# Nanobody interface variants against a Veillonella dTTP/UTP pyrophosphatase

The target is a dTTP/UTP pyrophosphatase from Veillonella. The site spans a helical face bearing glutamates and leucines, an adjacent strand and nearby loops.

Target sequence: MKLYLASGSPRRRELLDQLAIPFTVVKSTYEEHNEQYESPYELVEQQALGKALEAVLPEITANETPYVVLGADTIVVHRNHKLGKPANEIEAKTMLQELSGEYHEVVTGVALCRYEGAHQLVSQKVFHVRTKVYFFPLSDKEIIDYVATGEPLDKAGAYGIQGKGAYLVKGIEGSYTNVVGLPVEMVARELTQW

Starting nanobody: QWQLVESGGGLVQAGGSLRLSCTASGFTFRRNYMGWYRQTAGNEREWVALITYSGITTYADSVKGRFTISRDNAKNTVYLQMNSLKPEDTAVYYCTANVRPPGSPIRELYWGQGTPVTVSS

This is the structural model for those sequences.
Amino acid sequence: MKLYLASGSPRRRELLDQLAIPFTVVKSTYEEHNEQYESPYELVEQQALGKALEAVLPEITANETPYVVLGADTIVVHRNHKLGKPANEIEAKTMLQELSGEYHEVVTGVALCRYEGAHQLVSQKVFHVRTKVYFFPLSDKEIIDYVATGEPLDKAGAYGIQGKGAYLVKGIEGSYTNVVGLPVEMVARELTQW
Amino acid sequence: QWQLVESGGGLVQAGGSLRLSCTASGFTFRRNYMGWYRQTAGNEREWVALITYSGITTYADSVKGRFTISRDNAKNTVYLQMNSLKPEDTAVYYCTANVRPPGSPIRELYWGQGTPVTVSS
């Protein structure tokens, strides 16, 4: 079954590659609605589904069916607030100070849209995955040193669990790959059970 | 057990309007995403509109500004108001629901039988 990934995320591509899942990357025209009042769990599900539904697909021939389009959306939530990517090093330090010694959630929405026959949508699976991430209490020096690596600036919540950010994380409850960018073990299982 | 029943389709002149309705039974309507899809000649089925249980709406680019999805939870009904209709809107329109089966964390897509819409030039 052919898979189209409606995401530009390098981390999501890497995770699919780790499980030897073949895929083709496509763009999506979906416009995000981050200012909506919906719960964070419903928000990521809707945005994942919208990205999949608005994927720009190549011409599909009969030999390329069935196929699945995968959409995903990931947010970091602390004390009911969404944490985005920091705009600069000062904001990165502030985010890490906020997360220090506490837990937060990484929440990913996943949408799988299955097509059979040329362009005939037949089924969908839409869900979210939550992972609790616990930080050690962080000293000012630890925060300054991590921010100086440059790793925080392109990551929601100002950190990545891989690489140098591994030092910050005391533990997790739930899916590790979800924290990286996609709960790929759940995606693989849902694709196999289809 | 689960049913989605569409109505309101028909023949209309280009530039005209139609309002489609879909009444749901057999599941808890207010907790589920509802949507509309259409299938044109050539067996291509495309998404049209989605409304979440909290009322957030999303539309395909081809219908933005012309179509409006809405819901009435008291009547277990979702609507599609179609304005400024074009001949290319001619299709069978399907009501859909993204429903979590009992005990499942996963929403799955369910389909109605469809209501045909013909837009003449």

All structures and effects reported here are computed by prediction, not measured. Numbering is sequential along each chain, and residues are the nanobody's unless marked as the target's.

## The CDRs at the helical face

Tyr33→Pro + Tyr53→Pro ranks higher than the start and becomes the parent, the design on which further swaps are made. In CDR1, position 33 trades a hydrogen bond to target Glu45 for nonpolar contact with target Leu49 and Leu53, which suits proline's ring. In CDR2, position 53 leaves target Glu42. The pose also shifts, and neither swap can be credited alone.

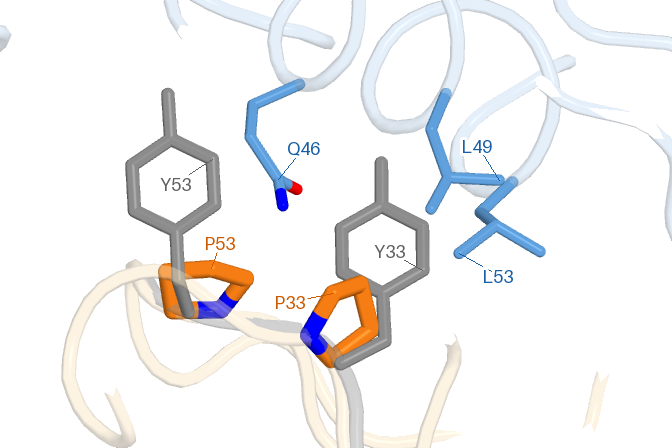
Tyr33→Pro + Tyr53→Pro near target Gln46, Leu49 and Leu53, overlaid in the new pose, with old side chains gray, new ones orange and target residues blue. Dashes in these pictures mark polar contacts in a single prediction; the discussion ignores those that don't recur across predictions.

Arg107→Met, in CDR3, is predicted to bind far worse. Methionine keeps arginine's contacts with target Glu45 and Val126, including the backbone pairing with the valine, but the nanobody moves and Pro33 loses the target leucines. Removing a positive charge beside the glutamate is a plausible cause.

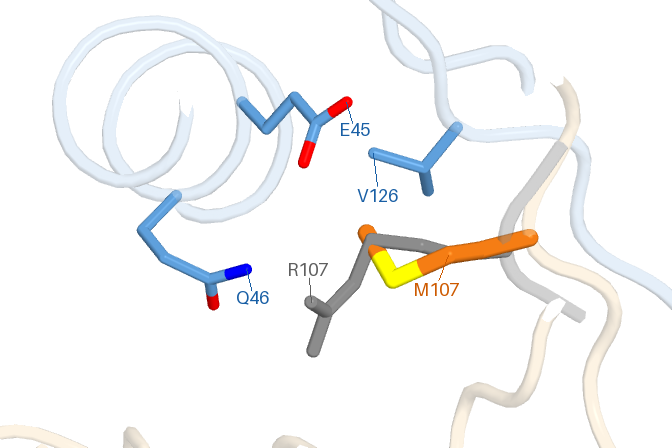
Arg107→Met beside target Glu45, Gln46 and Val126.

Thr28→Tyr + Ile56→Lys is predicted to be neutral and is not kept. Where Thr28 grazes target Glu42, tyrosine hydrogen-bonds to target Glu38. Lys56 preserves contact with target Glu54 and adds a hydrogen bond to target Thr29. These bonds may only repay the cost of displacing water.

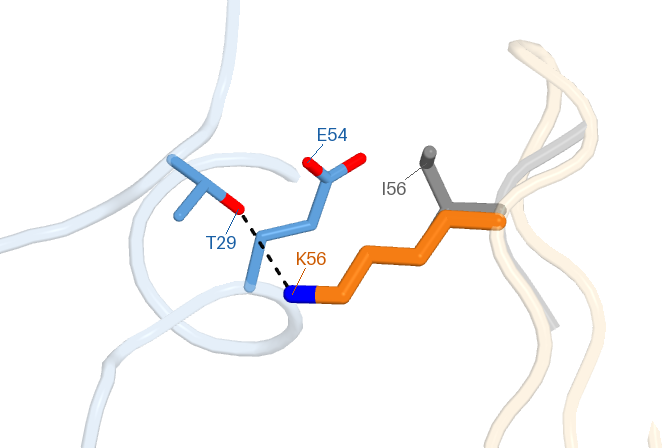
Ile56→Lys with target Thr29 and Glu54.

The calculation disfavors Pro33→Asp + Ile56→Val. In an altered pose, Asp33 hydrogen-bonds to target Gln46 instead of touching the leucines, and position 56 moves from target Glu54 to target Gln36 and Tyr37. A carboxylate may suit this acidic face poorly, although its effect is not isolated.

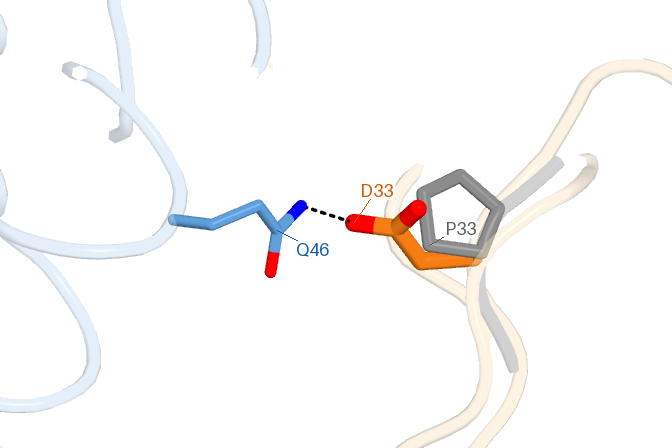
Pro33→Asp beside target Gln46, overlaid in the new pose.

## CDR3 and the target strand

Asn98→Leu + Arg107→Thr ranks far lower. Leucine lies against target Leu121, Val122 and Gln124 but cannot reproduce asparagine's hydrogen bond to that glutamine. Position 107 leaves target Glu45, and its backbone pairing slips from target Val126 to Gln124, suggesting a less favorable alignment along the strand.

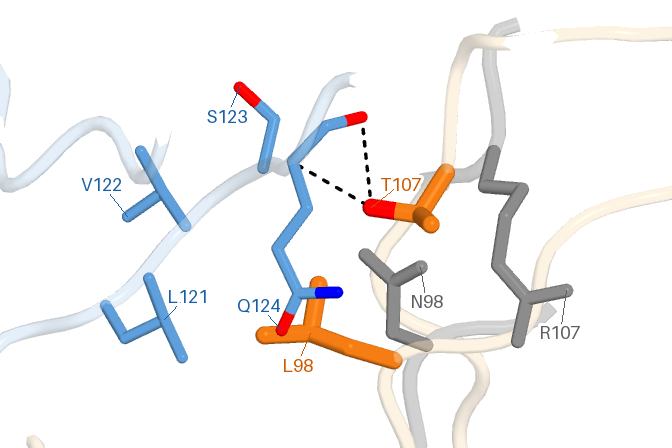
Asn98→Leu + Arg107→Thr along target Leu121 to Gln124, overlaid in the new pose.

Asn98→Val alone is predicted to be deleterious. The position gives up its contact with target Leu49 and its hydrogen bond to target Gln124, settling against target Leu121, Ser123 and Gln124 as the pose changes. Both swaps at 98 are consistent with a preference for a polar partner to the glutamine.

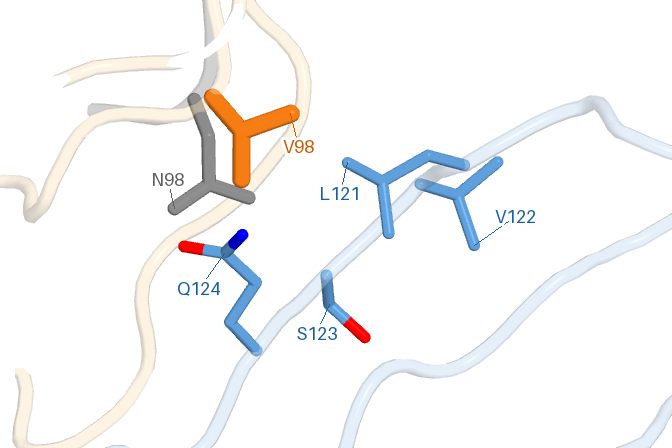
Asn98→Val along target Leu121 to Gln124, overlaid in the new pose.

## Around target Glu42 and Glu45

Arg31→Leu ranks level with the parent, which is retained. Arginine's salt bridge to target Glu42, hydrogen bond to the target Gln36 backbone and contact with target Tyr37 give way to contacts with target Glu38 and Gln46. That salt bridge appears dispensable.

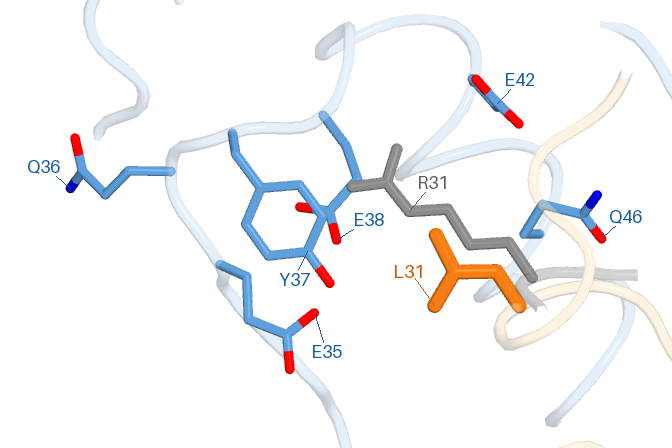
Arg31→Leu among target Gln36, Tyr37, Glu38, Glu42 and Gln46.

Thr52→Ser is predicted to bind better and is carried forward. Threonine hydrogen-bonds to target Glu54, whereas serine bonds to target Glu42 and touches target Gln46. As the nanobody repositions, Pro33 leaves the target leucines, while framework Tyr37 regains a starting hydrogen bond to target Gln124 and framework Glu44 and Arg45 return to target His119. Losing a methyl group may let the hydroxyl fit this arrangement more easily.

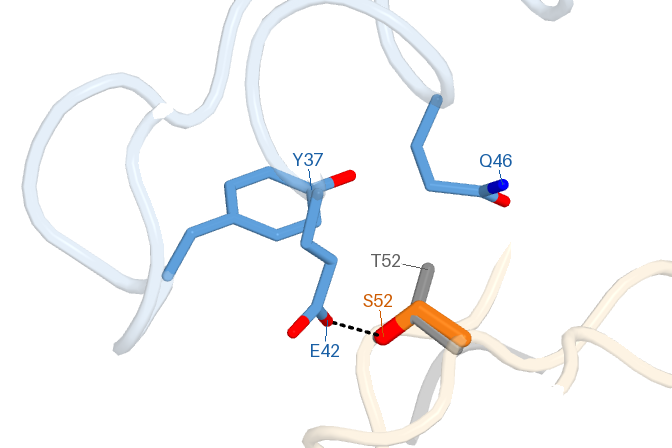
Thr52→Ser near target Tyr37, Glu42 and Gln46, overlaid in the new pose.

Arg107→Gly is strongly disfavored by the calculation. In this parent, arginine forms a salt bridge with target Glu45 and rests against target Val126. Glycine keeps only the backbone pairing with the valine, implying that the side chain matters, though added loop flexibility could also contribute.

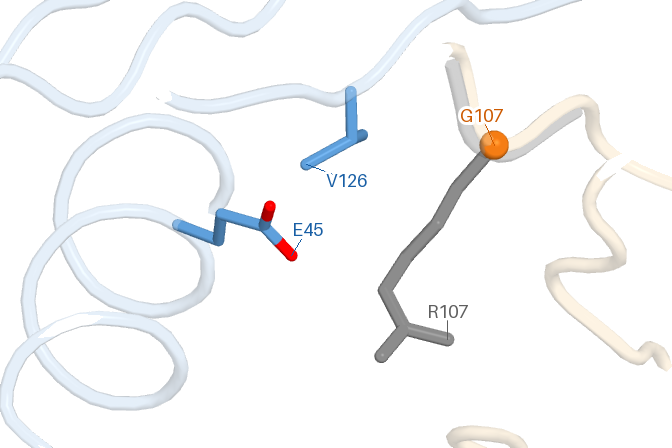
Arg107→Gly with target Glu45 and Val126.

Arg31→Glu + Ile56→Val ranks higher and becomes the parent. Position 31 has no lasting target contact before or after, and valine meets target Gln36 and Tyr37 just as isoleucine does. Framework Trp111 gains contact with target Val122, but the contacts at the swapped positions do not explain the improvement.

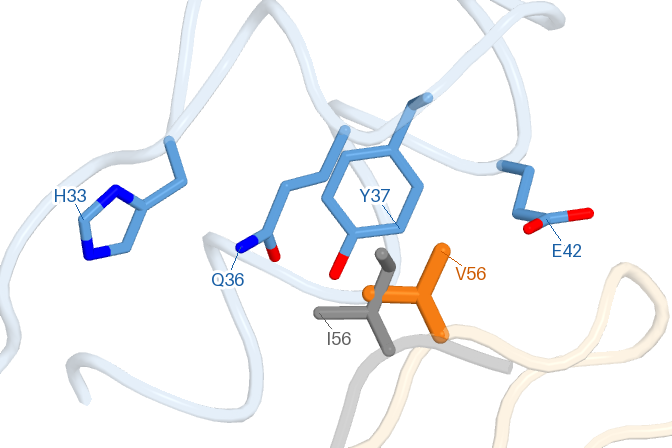
Ile56→Val near target His33, Gln36, Tyr37 and Glu42.

## CDR3 and CDR2 across the site

Pro105→Arg leaves the ranking essentially unchanged and is dropped. Both residues only brush target Val126 and Phe127, with arginine also skimming target His128, so the position seems peripheral. Framework Trp47 loses its hydrogen bond to the target Leu53 backbone at no evident cost.

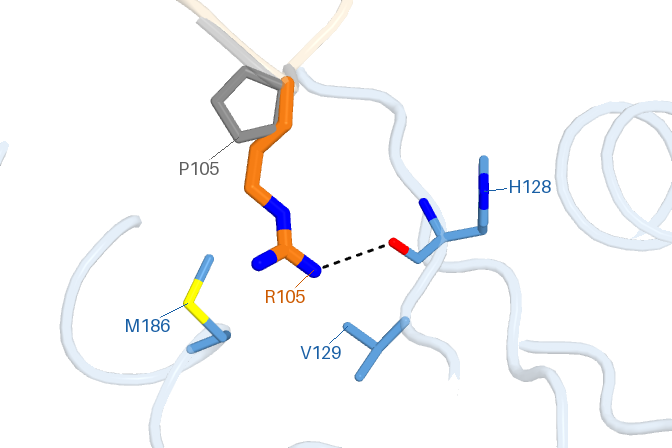
Pro105→Arg near target His128, Val129 and Met186.

Pro53→Tyr + Ile106→Val is predicted to bind about as well as the parent, which stays. The restored tyrosine keeps contact with target Glu42 and adds a hydrogen bond to it through its own backbone. The shorter Val106 holds target Lys125 and Phe127 but no longer reaches target Glu190. The effects may be small or may cancel.

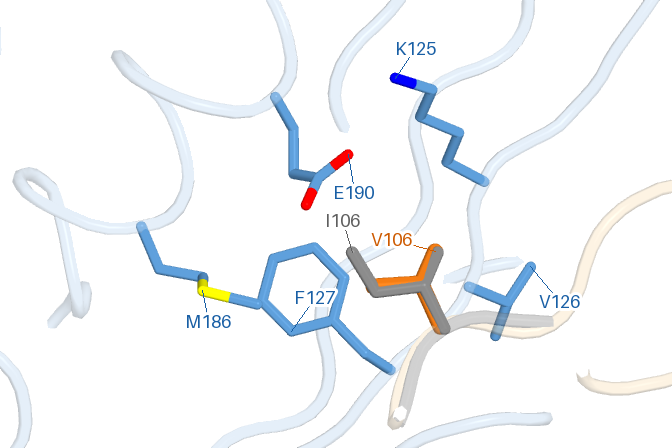
Ile106→Val with target Lys125, Phe127 and Glu190.

For Leu50→Met + Thr58→Met the prediction is neutral, and neither swap is kept. Position 50 loosens its hold on target Leu49, while position 58 goes from marginal contact to resting against target Tyr30 and Gly50. Trp47 again loses its bond to target Leu53. Packing gained in one place possibly offsets losses in another.

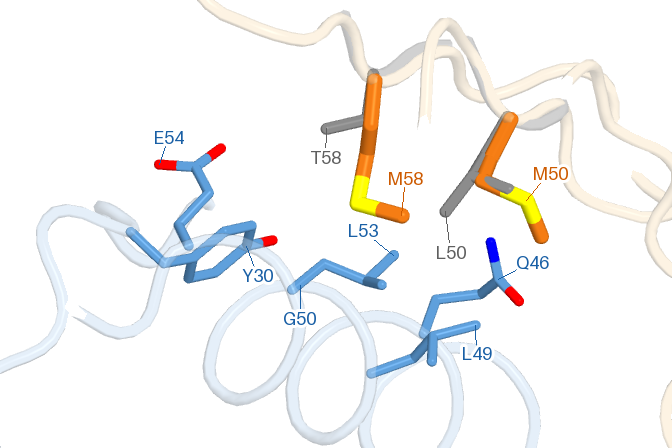
Leu50→Met + Thr58→Met near target Tyr30, Leu49, Gly50 and Leu53.

Arg100→Gln + Arg107→Phe is predicted to be highly deleterious. Each arginine forms a salt bridge with target Glu45, and neither replacement stays in touch with the target. The pose changes and Trp111 separates from target Val122, suggesting that these charges help to anchor CDR3.

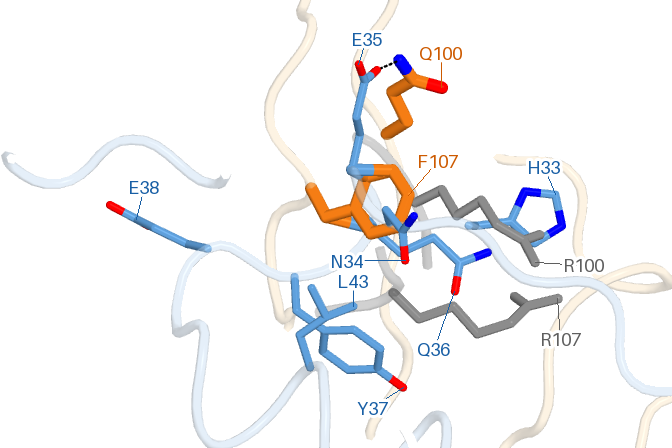
Arg100→Gln + Arg107→Phe overlaid in the new pose, with target His33 to Glu38 and Leu43.

Glu108→Pro + Leu109→Tyr ranks far below the parent. In the parent, Leu109 lies against target Gln124 and Glu108 scarcely reaches it. The variant cannot be placed reliably, so its contacts are unknown. Proline might distort the backbone next to Arg107, or tyrosine might be too bulky.

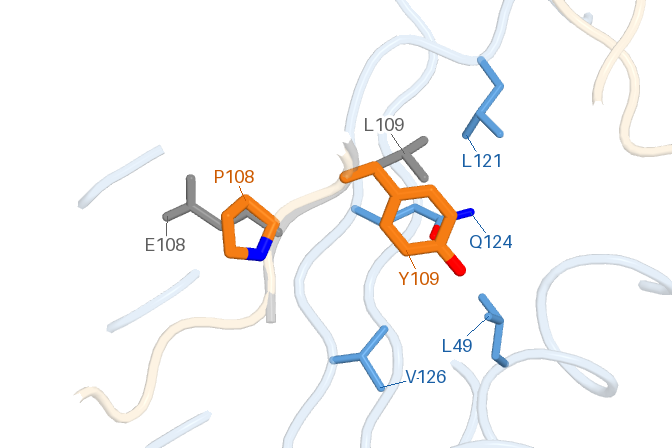
Glu108→Pro + Leu109→Tyr laid onto the parent's pose, with target Leu49, Leu121, Gln124 and Val126.

Tyr59→Arg + Ile106→Tyr is predicted to bind worse. Position 59 remains at the fringe of target Glu54. Tyr106 keeps target Phe127, exchanges target Lys125 for Met186 and hydrogen-bonds to target Glu190. Leu109 gains contact with target Leu121, but framework Arg45 loses its backbone pairing there. The larger ring may disturb the fit along the strand, though the swaps are not separated.

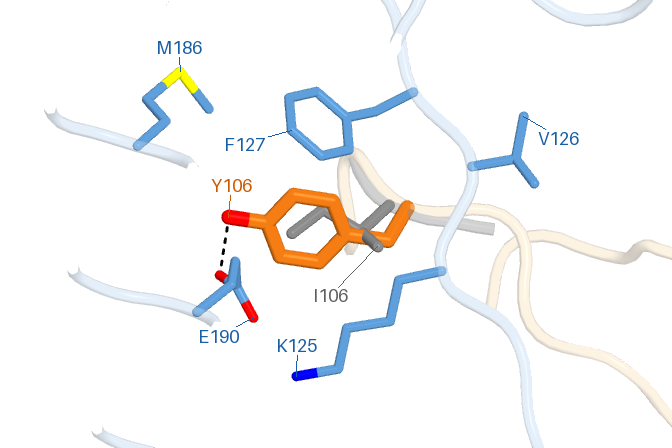
Ile106→Tyr among target Lys125, Phe127, Met186 and Glu190.

Val56→Ser + Arg107→Trp ranks lower. Serine stays against target Tyr37 and hydrogen-bonds to the target Gln36 backbone. Tryptophan preserves packing and backbone pairing with target Val126, but a hydrogen bond replaces the salt bridge to target Glu45, probably an incomplete substitute. Framework bonds to the backbones of target Leu53 and Leu121 are also lost.

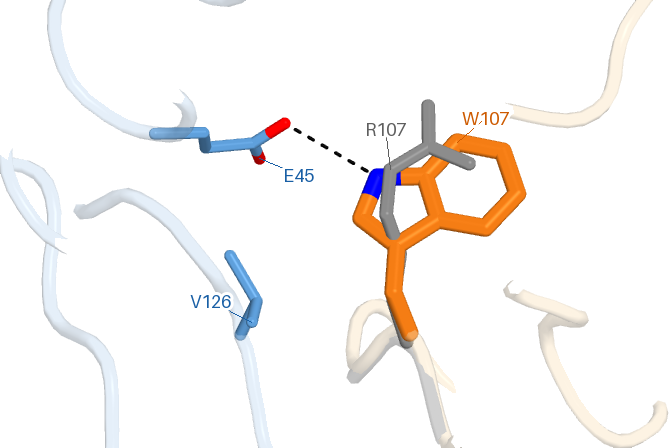
Arg107→Trp beside target Glu45 and Val126.

## The whole interface

The best design carries Arg31→Glu + Tyr33→Pro + Thr52→Ser + Tyr53→Pro + Ile56→Val. It ranks far higher than the start, and its interface is predicted with confidence.

Final nanobody: QWQLVESGGGLVQAGGSLRLSCTASGFTFRENPMGWYRQTAGNEREWVALISPSGVTTYADSVKGRFTISRDNAKNTVYLQMNSLKPEDTAVYYCTANVRPPGSPIRELYWGQGTPVTVSS

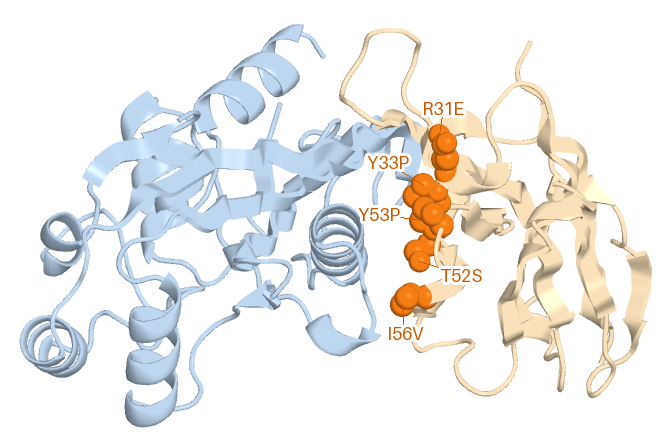
The final complex, with the target pale blue, the nanobody pale orange and side chains that differ from the start as orange spheres.

The predictions favor a CDR3 that presents positive charge to target Glu45 while pairing with the backbone of target Val126. Arg107 does both and has the strongest support, with Arg100 sharing the glutamate. Along the strand, they favor polar Asn98 facing target Gln124 and appear to prefer an aliphatic residue at 106 against target Phe127. Framework Tyr37, Arg45, Trp47 and Trp111 extend the modelled interface but are untested.

Toward the helical face and its loop, compact side chains are favored: serine at 52 for target Glu42 and, on the evidence of paired swaps, proline at 33 by target Gln46 and valine at 56 by target Gln36 and Tyr37. The calculations argue against replacing Arg107 or making position 98 aliphatic. With less certain attribution, they also disfavor aspartate at 33, tyrosine at 106, and proline at 108 combined with tyrosine at 109.